The target is a cupin type-2 domain-containing protein.

Target sequence: MDIVRAGSHPAMKGPTDWFTGSVKVEMLFNAIDKERVQGANVTFEPGARTAWHTHPLGQTLIVISGLGRVQRWGGPIEEIRPGDVVWFAPGEKHWHGAAPDQAMTHTAIQEVLNGTTVEWMEQVSDAQYGA

Starting nanobody, numbered sequentially along the chain: QVQLVESGGGVVQPGRSLRLSCAASGSIDNIFFIGWYRQAPGKQRELVASIFIPLRAINYADSVKGRFTISRDNSKNTMYLQMNSLKPEDTAVYYCYAEGPDPDSDDWRDVIEYWGQGTQVTVSS

Folding the sequences together gives this model.
């Protein structure tokens, strides 16, 4: 049994190639050897968001704090709040991030397939974001 | 504190392959983003391939998808770019690139970029 205490996770800045605005990534656990599941806490500053992307084995978000936005390709923007759980199906093109005036933190859980967890696509424009 | 040294560039005919290497030294344990950029004469430097290490997120520019493969060998602190089916449009100086936290800052927003010196790749018929 190993306990990693809250607040002890190294914080890393999300690369500007895959994120708009300032995004903090804190790994909670990562797949090693036989493990396939990884989890991270991701904090979006107001207006910050991912690029459009897919996950080969899907992605689960669990909202911890703040006010978030999500959208699947071809669907409406949906707001998400603490305690909400979002499931994105394998291959479903989507984005997620914070509301324009409020930060958001969620846990992201996804599986590794053939050494990768995500395929990044184009950035989400301000028009698409709905600012 | 991080030094990046590229090797493996050269002159090749179209359709051939090259493998670029980038050896890293120094304080590399906290590097979280690595990649390859290229700059053709008269053009802006563009991202070719990258890895965001914590998420195992690999990306390729559209122009190289299916032909180029980025990889790394942690035991040698070396990153590779396998370039197959080379085209004249791939002619450029290729730069190894890395990002990590600023060791002199407690702010996660502060990052340090590291660049190699570049290696020339020329594809000519």
């Amino acid at each position: 049994m190993d306990i990693v205490r809250a607040g002890s996770h190294p914080a890393m800045k999300g690369p500007t190639d895959w994120f708009t605005g300032s995004v903090k990534v804190e790994m909670l656990f990562n797949a090693i050897d036989k493990e396939r599941v990884q989890g991270a806490n991701v904090t979006f500053e107001p207006g910050a968001r991912t690029a459009w992307h897919t996950h080969p084995l899907g992605q689960t978000l669990i909202v911890i704090s703040g006010l978030g936005r999500v959208q699947r390709w071809g669907g409406p923007i949906e707001e998400i709040r603490p305690g909400d759980v979002v499931w994105f199906a394998p291959g479903e093109k989507h984005w997620h991030g914070a509301a324009p005036d409020q930060a958001m933190t969620h846990t992201a859980i996804q599986e590794v397939l053939n050494g990768t967890t995500v395929e990044w696509m184009e950035q989400v424009s301000d028009a698409q974001y709905g600012a | 504190q991080v030094q990046l040294v590229e090797s493996g560039g050269g002159v090749v005919q179209p359709g051939r392959s090259l493998r670029l290497s980038c050896a890293a030294s120094g304080s590399i344990d906290n590097i979280f983003f690595i990649g390859w950029y290229r700059q053709a004469p008269g053009k802006q430097r563009e991202l070719v391939a990258s890895i965001f290490i914590p998420l195992r997120a690999i990306n390729y520019a559209d122009s190289v998808k299916g032909r180029f493969t980025i990889s790394r060998d942690n035991s040698k602190n070396t990153m590779y770019l396998q370039m197959n089916s080379l085209k004249p449009e791939d002619t450029a100086v290729y730069y190894c690139y890395a990002e990590g936290p600023d060791p002199d800052s407690d702010d996660w927003r502060d990052v340090i970029e590291y660049w190699g010196q570049g290696t020339q790749v020329t594809v000519s018929s």

Every structure and effect on binding here comes from computational prediction, not laboratory measurement.

We begin with Val111 to His, in the binder's CDR3: likely a far poorer binder than our baseline, the starting design. Valine rests against the target's Lys13, while histidine hardly reaches it. A compact, nonpolar side chain presumably suits the lysine's hydrocarbon stem better than a polar ring does.

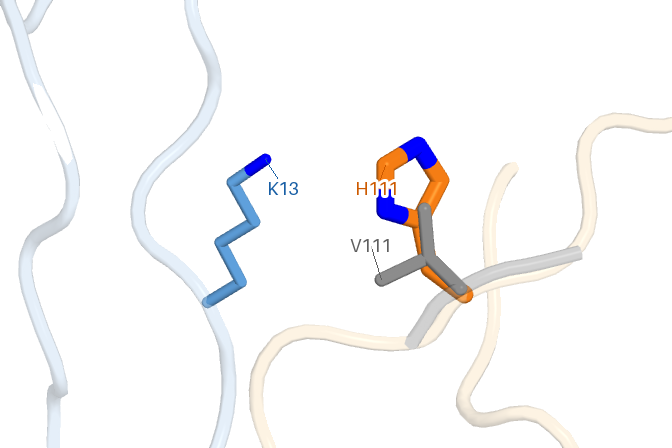
Val111 to His beside target Lys13, with the old side chain gray, the new one orange and target residues blue. Dashes in these pictures mark polar contacts in a single prediction; the text goes by what most predictions agree on, which may be fewer bonds.

Following Ser50 to Glu and Pro54 to Trp in CDR2, the target is predicted to be bound worse than by the baseline. Serine only grazes target Trp18, while glutamate brings negative charge near target Asp17. Tryptophan gains target Phe29 and Ala40 but gives up proline's contact with Met12. Either repulsion or rearranged packing could be responsible.

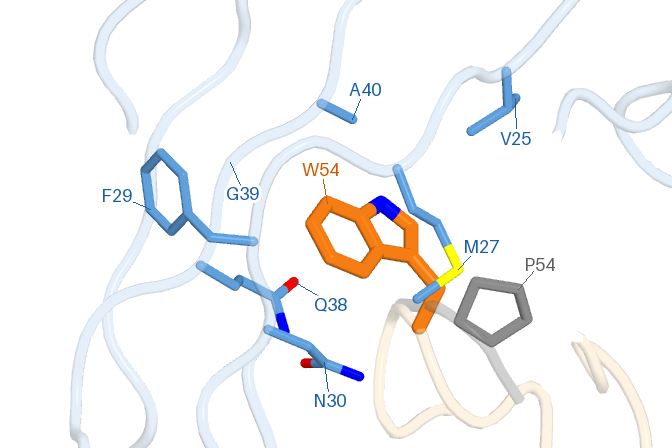
Pro54 to Trp among target Met27, Phe29, Asn30, Gln38 and Ala40.

Now take Phe32 to Tyr, in CDR1, which is predicted to outperform the baseline. The ring still lies against target Met12, and the variant adds a hydrogen bond to the backbone of target Lys13. A hydroxyl that finds a partner without sacrificing packing probably explains the gain. This becomes our baseline.

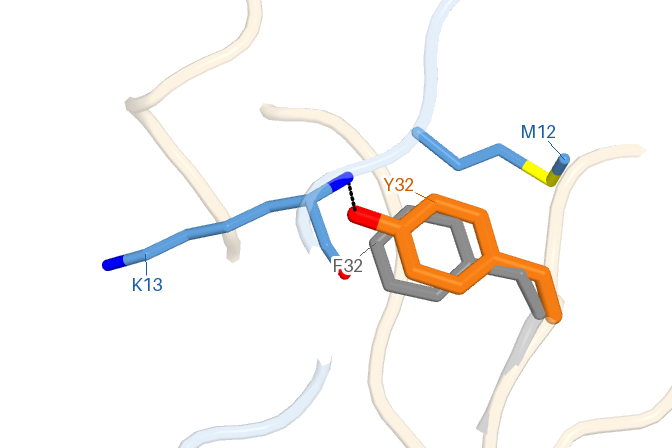
Phe32 to Tyr beside target Met12 and Lys13.

If you make Phe33 to Tyr in CDR1 and Arg56 to Lys in CDR2, predicted binding goes up. Tyr33 keeps the contact with target Pro15 and adds a hydrogen bond to Asp17. Lys56 retains arginine's bond to the target's Ala31 backbone and adds bonds to its Asn30 and the Thr117 backbone. We cannot divide the credit, and both replacements carry forward.

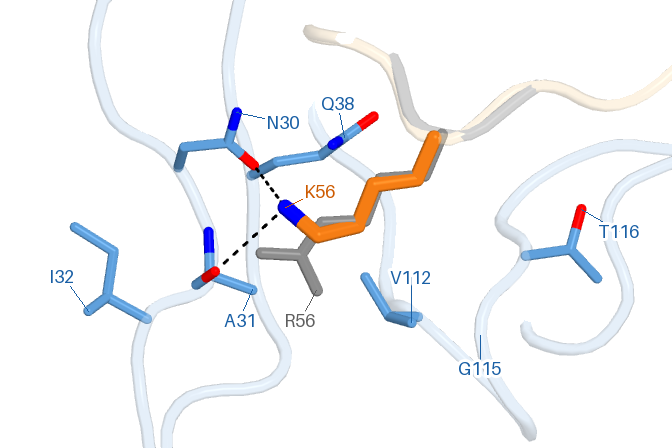
Arg56 to Lys near target Asn30, Ala31, Val112 and Thr116.

Given Tyr33 to Phe, plus Asn59 to Ala in CDR2, the variant is expected to equal the baseline. Phe33 loses the bond to target Asp17 but touches Trp18. Ala59 keeps asparagine's contact with target Trp18 and adds Trp120. Perhaps packing compensates, or the bond is worth little. We keep Tyr33 and Asn59.

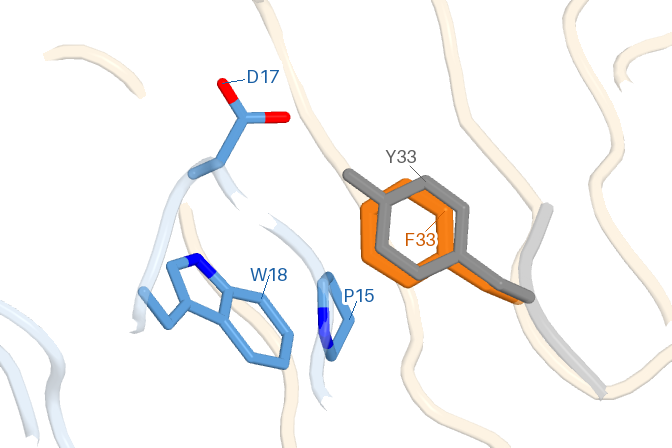
Tyr33 to Phe beside target Pro15, Asp17 and Trp18.

Leu55 to His, in CDR2: likely on par with the baseline. Leucine sits against target Met27 and bonds through its backbone to Thr117, whereas histidine merely brushes them. Snug packing here seems dispensable, but with no gain, leucine stays.

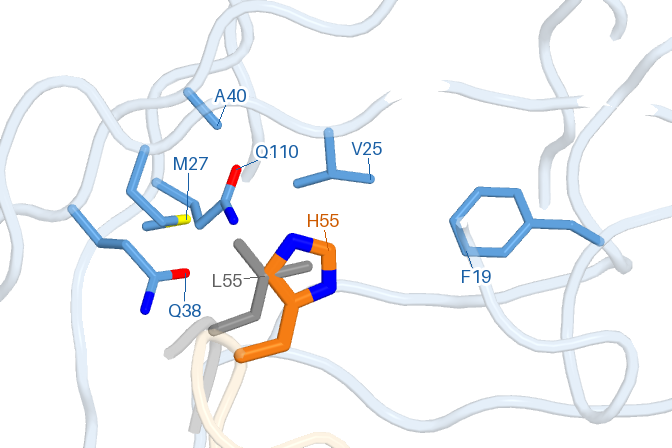
Leu55 to His near target Val25, Met27 and Gln38.

Following Phe52 to Pro in CDR2 and Arg109 to Thr in CDR3, we expect the target to be bound far worse. In the baseline, Phe52 covers target Met12, Pro15 and Val25, and Arg109 forms a salt bridge with target Glu45. The variant cannot be placed reliably on the target, so we have no new contacts to read. Losing the ring, losing the charge or constraining the backbone with proline could each contribute.

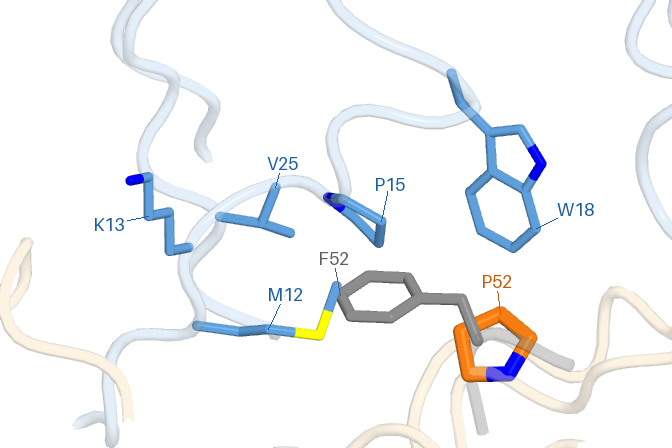
Phe52 to Pro with target Met12, Pro15 and Val25.

Next is Phe52 to Tyr, predicted to match the baseline. Tyrosine keeps target Pro15 and Val25, trades Met12 for Trp18, and hydrogen-bonds to the Lys13 backbone. Meanwhile, binder Lys56 loses its bond to target Asn30. These changes may cancel, and we retain phenylalanine.

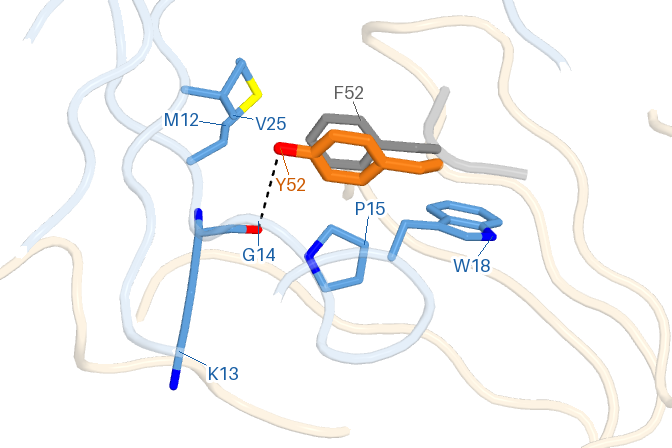
Phe52 to Tyr among target Met12, Lys13, Pro15, Trp18 and Val25.

If you make Tyr33 to Glu, predicted binding goes down. Glutamate still touches target Pro15, but the hydrogen bond to Asp17 gives way to neighboring negative charges. Since the variant with Phe33 manages without that bond, repulsion or the missing ring is the likelier cause.

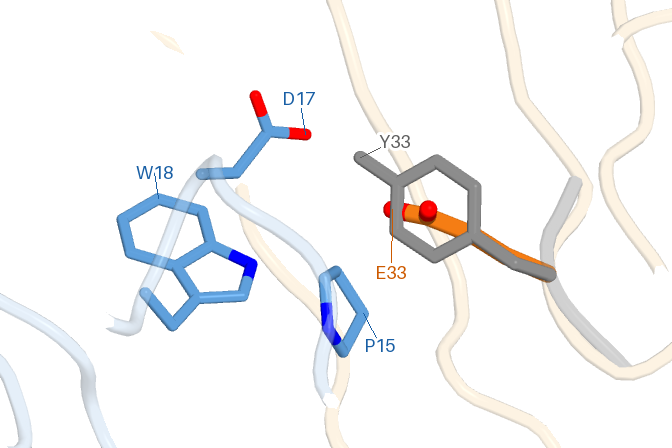
Tyr33 to Glu beside target Pro15, Asp17 and Trp18.

Given Glu99 to Gln and Trp108 to Tyr, both in CDR3, the variant is expected to surpass the baseline. Glu99 has no lasting target contact, and Gln99 only skims target Lys13. Tyr108 keeps tryptophan's packing on target Ala11, Lys13, Val23 and Lys24, but loses Ser22. The contacts don't explain the improvement or tell us which replacement matters. Both enter the baseline.

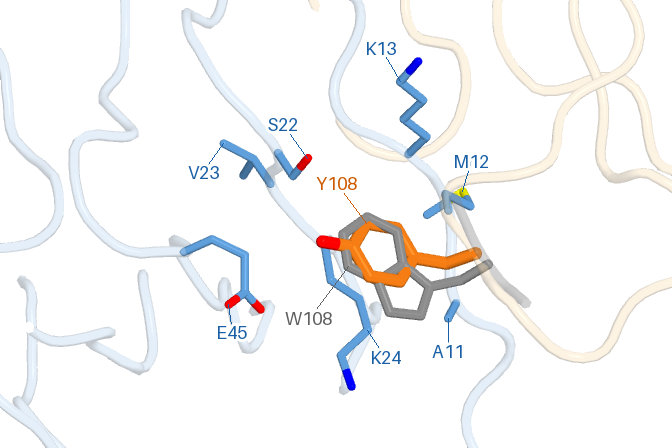
Trp108 to Tyr among target Ala11, Lys13, Ser22, Val23 and Lys24.

Lys56 to Ser: likely about as good a binder as the baseline. Lysine engages target Ala31, Val112, Thr116 and Thr117, while little serine just grazes Gly115. Elsewhere, the binder's Ser50 and Asn59 take over hydrogen bonding to target Asp17 from its Tyr37. That may compensate, or lysine's contacts may matter less than they appear to. Lys56 remains.

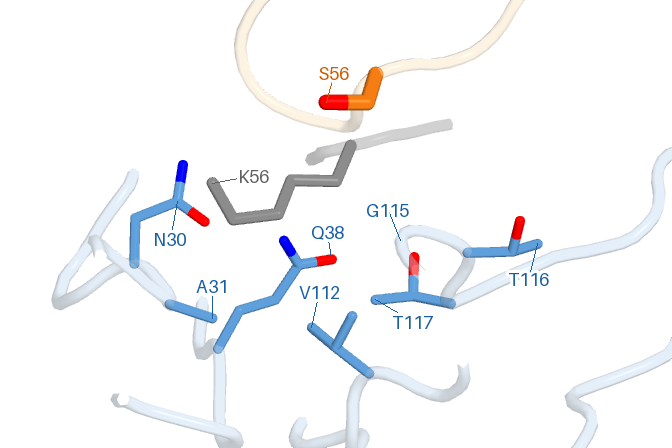
Lys56 to Ser near target Ala31, Val112, Gly115, Thr116 and Thr117.

Following Tyr32 to Glu and Asn59 to Met, the target should be bound worse, according to the prediction. Glu32 still touches target Met12 but loses the bond to the Lys13 backbone. Met59 keeps target Trp18 and exchanges Trp120 for Asp17. Given tyrosine's earlier benefit, we might suspect position 32, though methionine may share the blame.

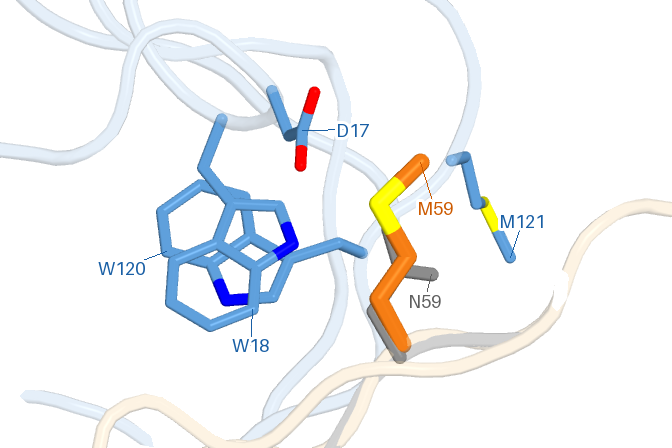
Asn59 to Met near target Asp17, Trp18 and Trp120.

Now pair the binder's Asn30 to Asp, in CDR1, with Lys56 to Ser; this variant is predicted to match the baseline. Neither residue at position 30 holds a steady target contact, and Ser56 sheds lysine's contacts just as it does alone. The added charge seems to go unnoticed, and we adopt neither replacement.

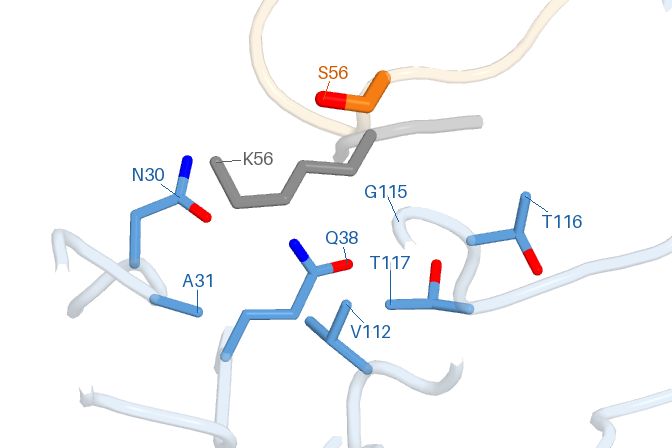
Lys56 to Ser with target Asn30, Ala31, Val112 and Gly115.

If you make Tyr32 to Gln and Tyr108 to Ala, predicted binding drops sharply. Gln32 stays on target Met12 without bonding to Lys13. Ala108 touches target Ala11 and Met12 and forms a backbone bond with Lys13, but gives up packing on Lys13, Val23 and Lys24. Alanine is probably too small to cover this surface, although both rings disappear together.

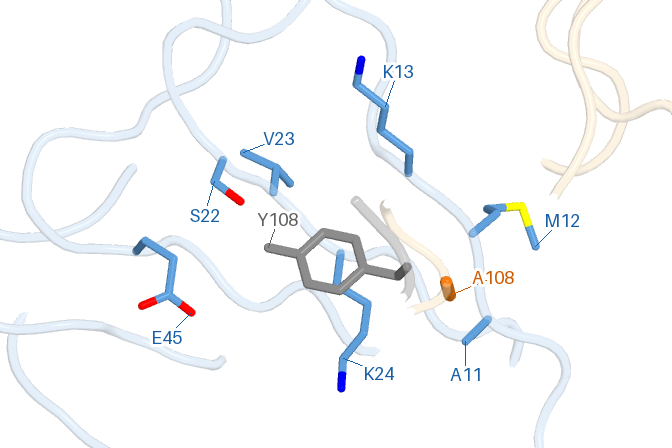
Tyr108 to Ala among target Ala11, Met12, Lys13, Val23 and Lys24.

Given Phe52 to Trp, the variant is expected to equal the baseline. The larger ring keeps target Met12, Pro15 and Val25 and reaches Trp18 and Phe19, while binder Pro54 loses a backbone bond to target Gln38. This site apparently accepts different aromatic rings without rewarding extra size, so Phe52 stays.

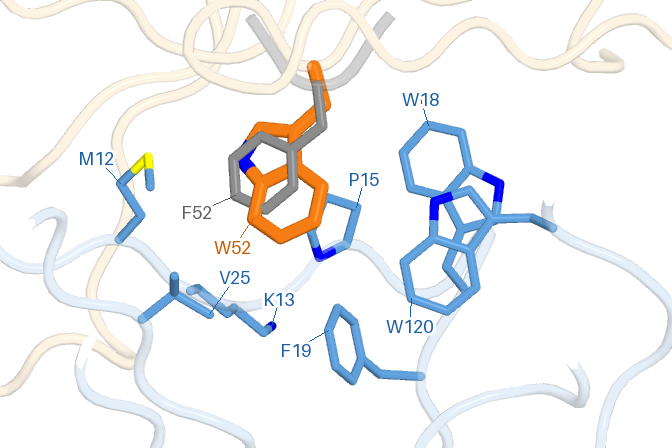
Phe52 to Trp among target Met12, Pro15, Trp18, Phe19 and Val25.

Tyr32 to Trp with Gln99 to Asn: likely a poorer binder than the baseline. Trp32 keeps target Met12 and adds Ala11, but loses the bond to the Lys13 backbone. The shorter Asn99 gives up glutamine's faint touch on target Lys13. Extra ring area may be a poor substitute for that bond, though we cannot separate the replacements.

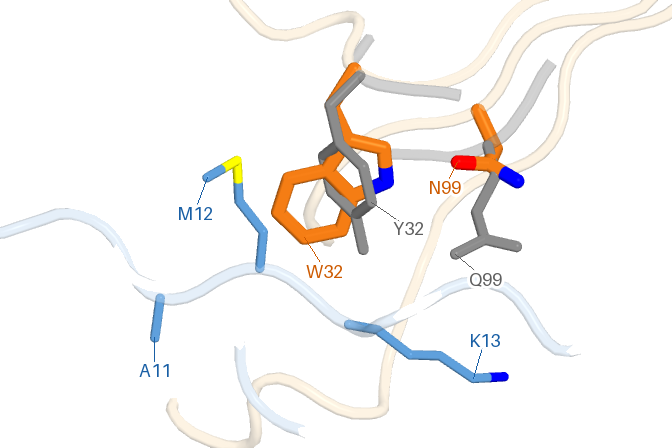
Tyr32 to Trp and Gln99 to Asn near target Ala11, Met12 and Lys13.

Following Tyr32 to Phe and Pro54 to Leu, we expect the target to be bound worse than by the baseline. Leu54 reproduces proline's packing on target Met12 and Met27 and its backbone bonds to Asn30 and Gln38. Phe32 keeps target Met12 but loses the bond to Lys13. Undoing our earlier gain could be explanation enough, although proline's rigidity may also matter.

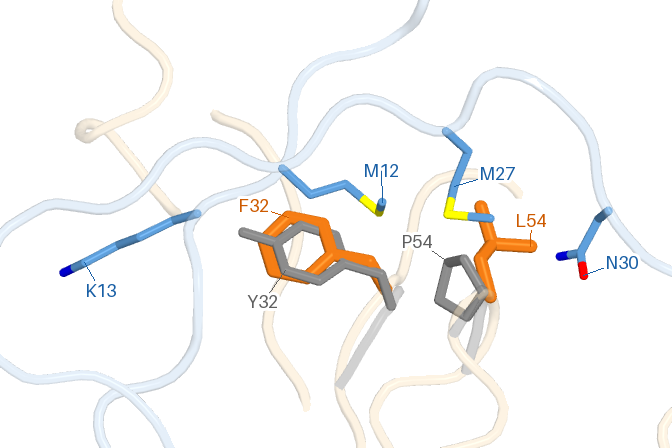
Pro54 to Leu and Tyr32 to Phe with target Met12, Lys13, Met27 and Asn30.

Consider Phe52 to Trp with Tyr108 to Glu, predicted to underperform the baseline by a wide margin. Trp52 still covers target Met12, Pro15 and Val25, but Glu108 retains only Ala11, and the binder shifts on the target. Because Trp52 alone is tolerated, suspicion falls on glutamate. Even with target lysines nearby, negative charge seems no substitute for the ring.

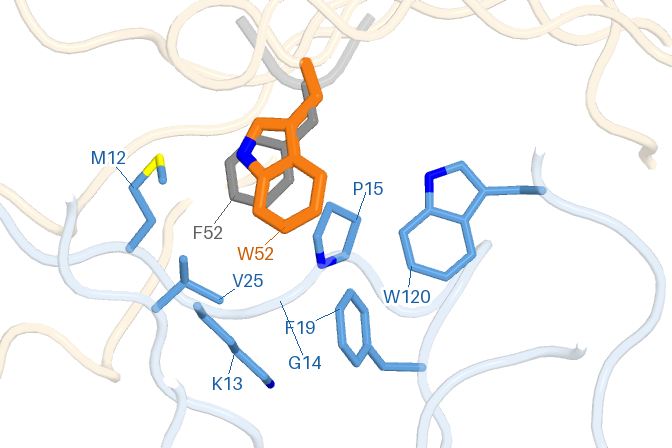
Phe52 to Trp among target Met12, Gly14, Pro15, Phe19 and Val25.

The best design overall therefore carries Phe32 to Tyr, Phe33 to Tyr, Arg56 to Lys, Glu99 to Gln and Trp108 to Tyr. It is predicted to bind far better than the start, with a confidently modelled interface.

Final sequence: QVQLVESGGGVVQPGRSLRLSCAASGSIDNIYYIGWYRQAPGKQRELVASIFIPLKAINYADSVKGRFTISRDNSKNTMYLQMNSLKPEDTAVYYCYAQGPDPDSDDYRDVIEYWGQGTQVTVSS

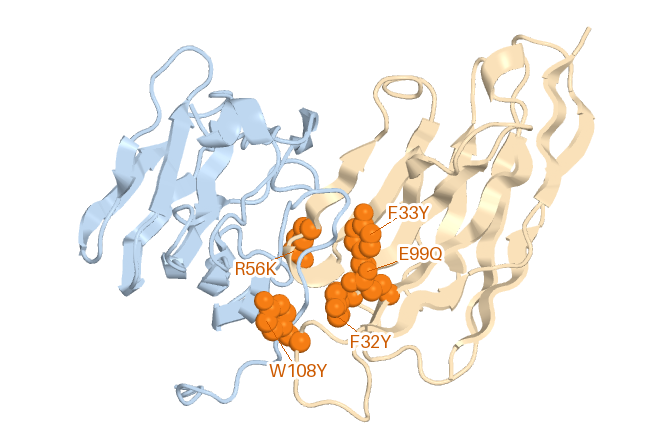
The final complex, with the target pale blue, the binder pale orange and side chains that differ from the start as orange spheres.

So what does this target want? The predictions favor aromatic rings along its stretch from Ala11 to Val25. The clearest case is tyrosine at binder position 32, which packs on target Met12 while bonding to the Lys13 backbone. They also favor a ring at 33 over target Pro15, phenylalanine, tyrosine or tryptophan at 52, and tyrosine at 108 across target Lys13, Val23 and Lys24, accompanied by Gln99.

Compact, nonpolar Val111 is favored beside target Lys13. Pro54 against the target's methionines and Arg109 opposite its Glu45 look worth keeping, though neither is changed alone. Binder positions 30, 55 and 56 appear more forgiving. What the predictions discourage is negative charge near target Asp17, histidine at 111, and small or acidic side chains in place of the rings.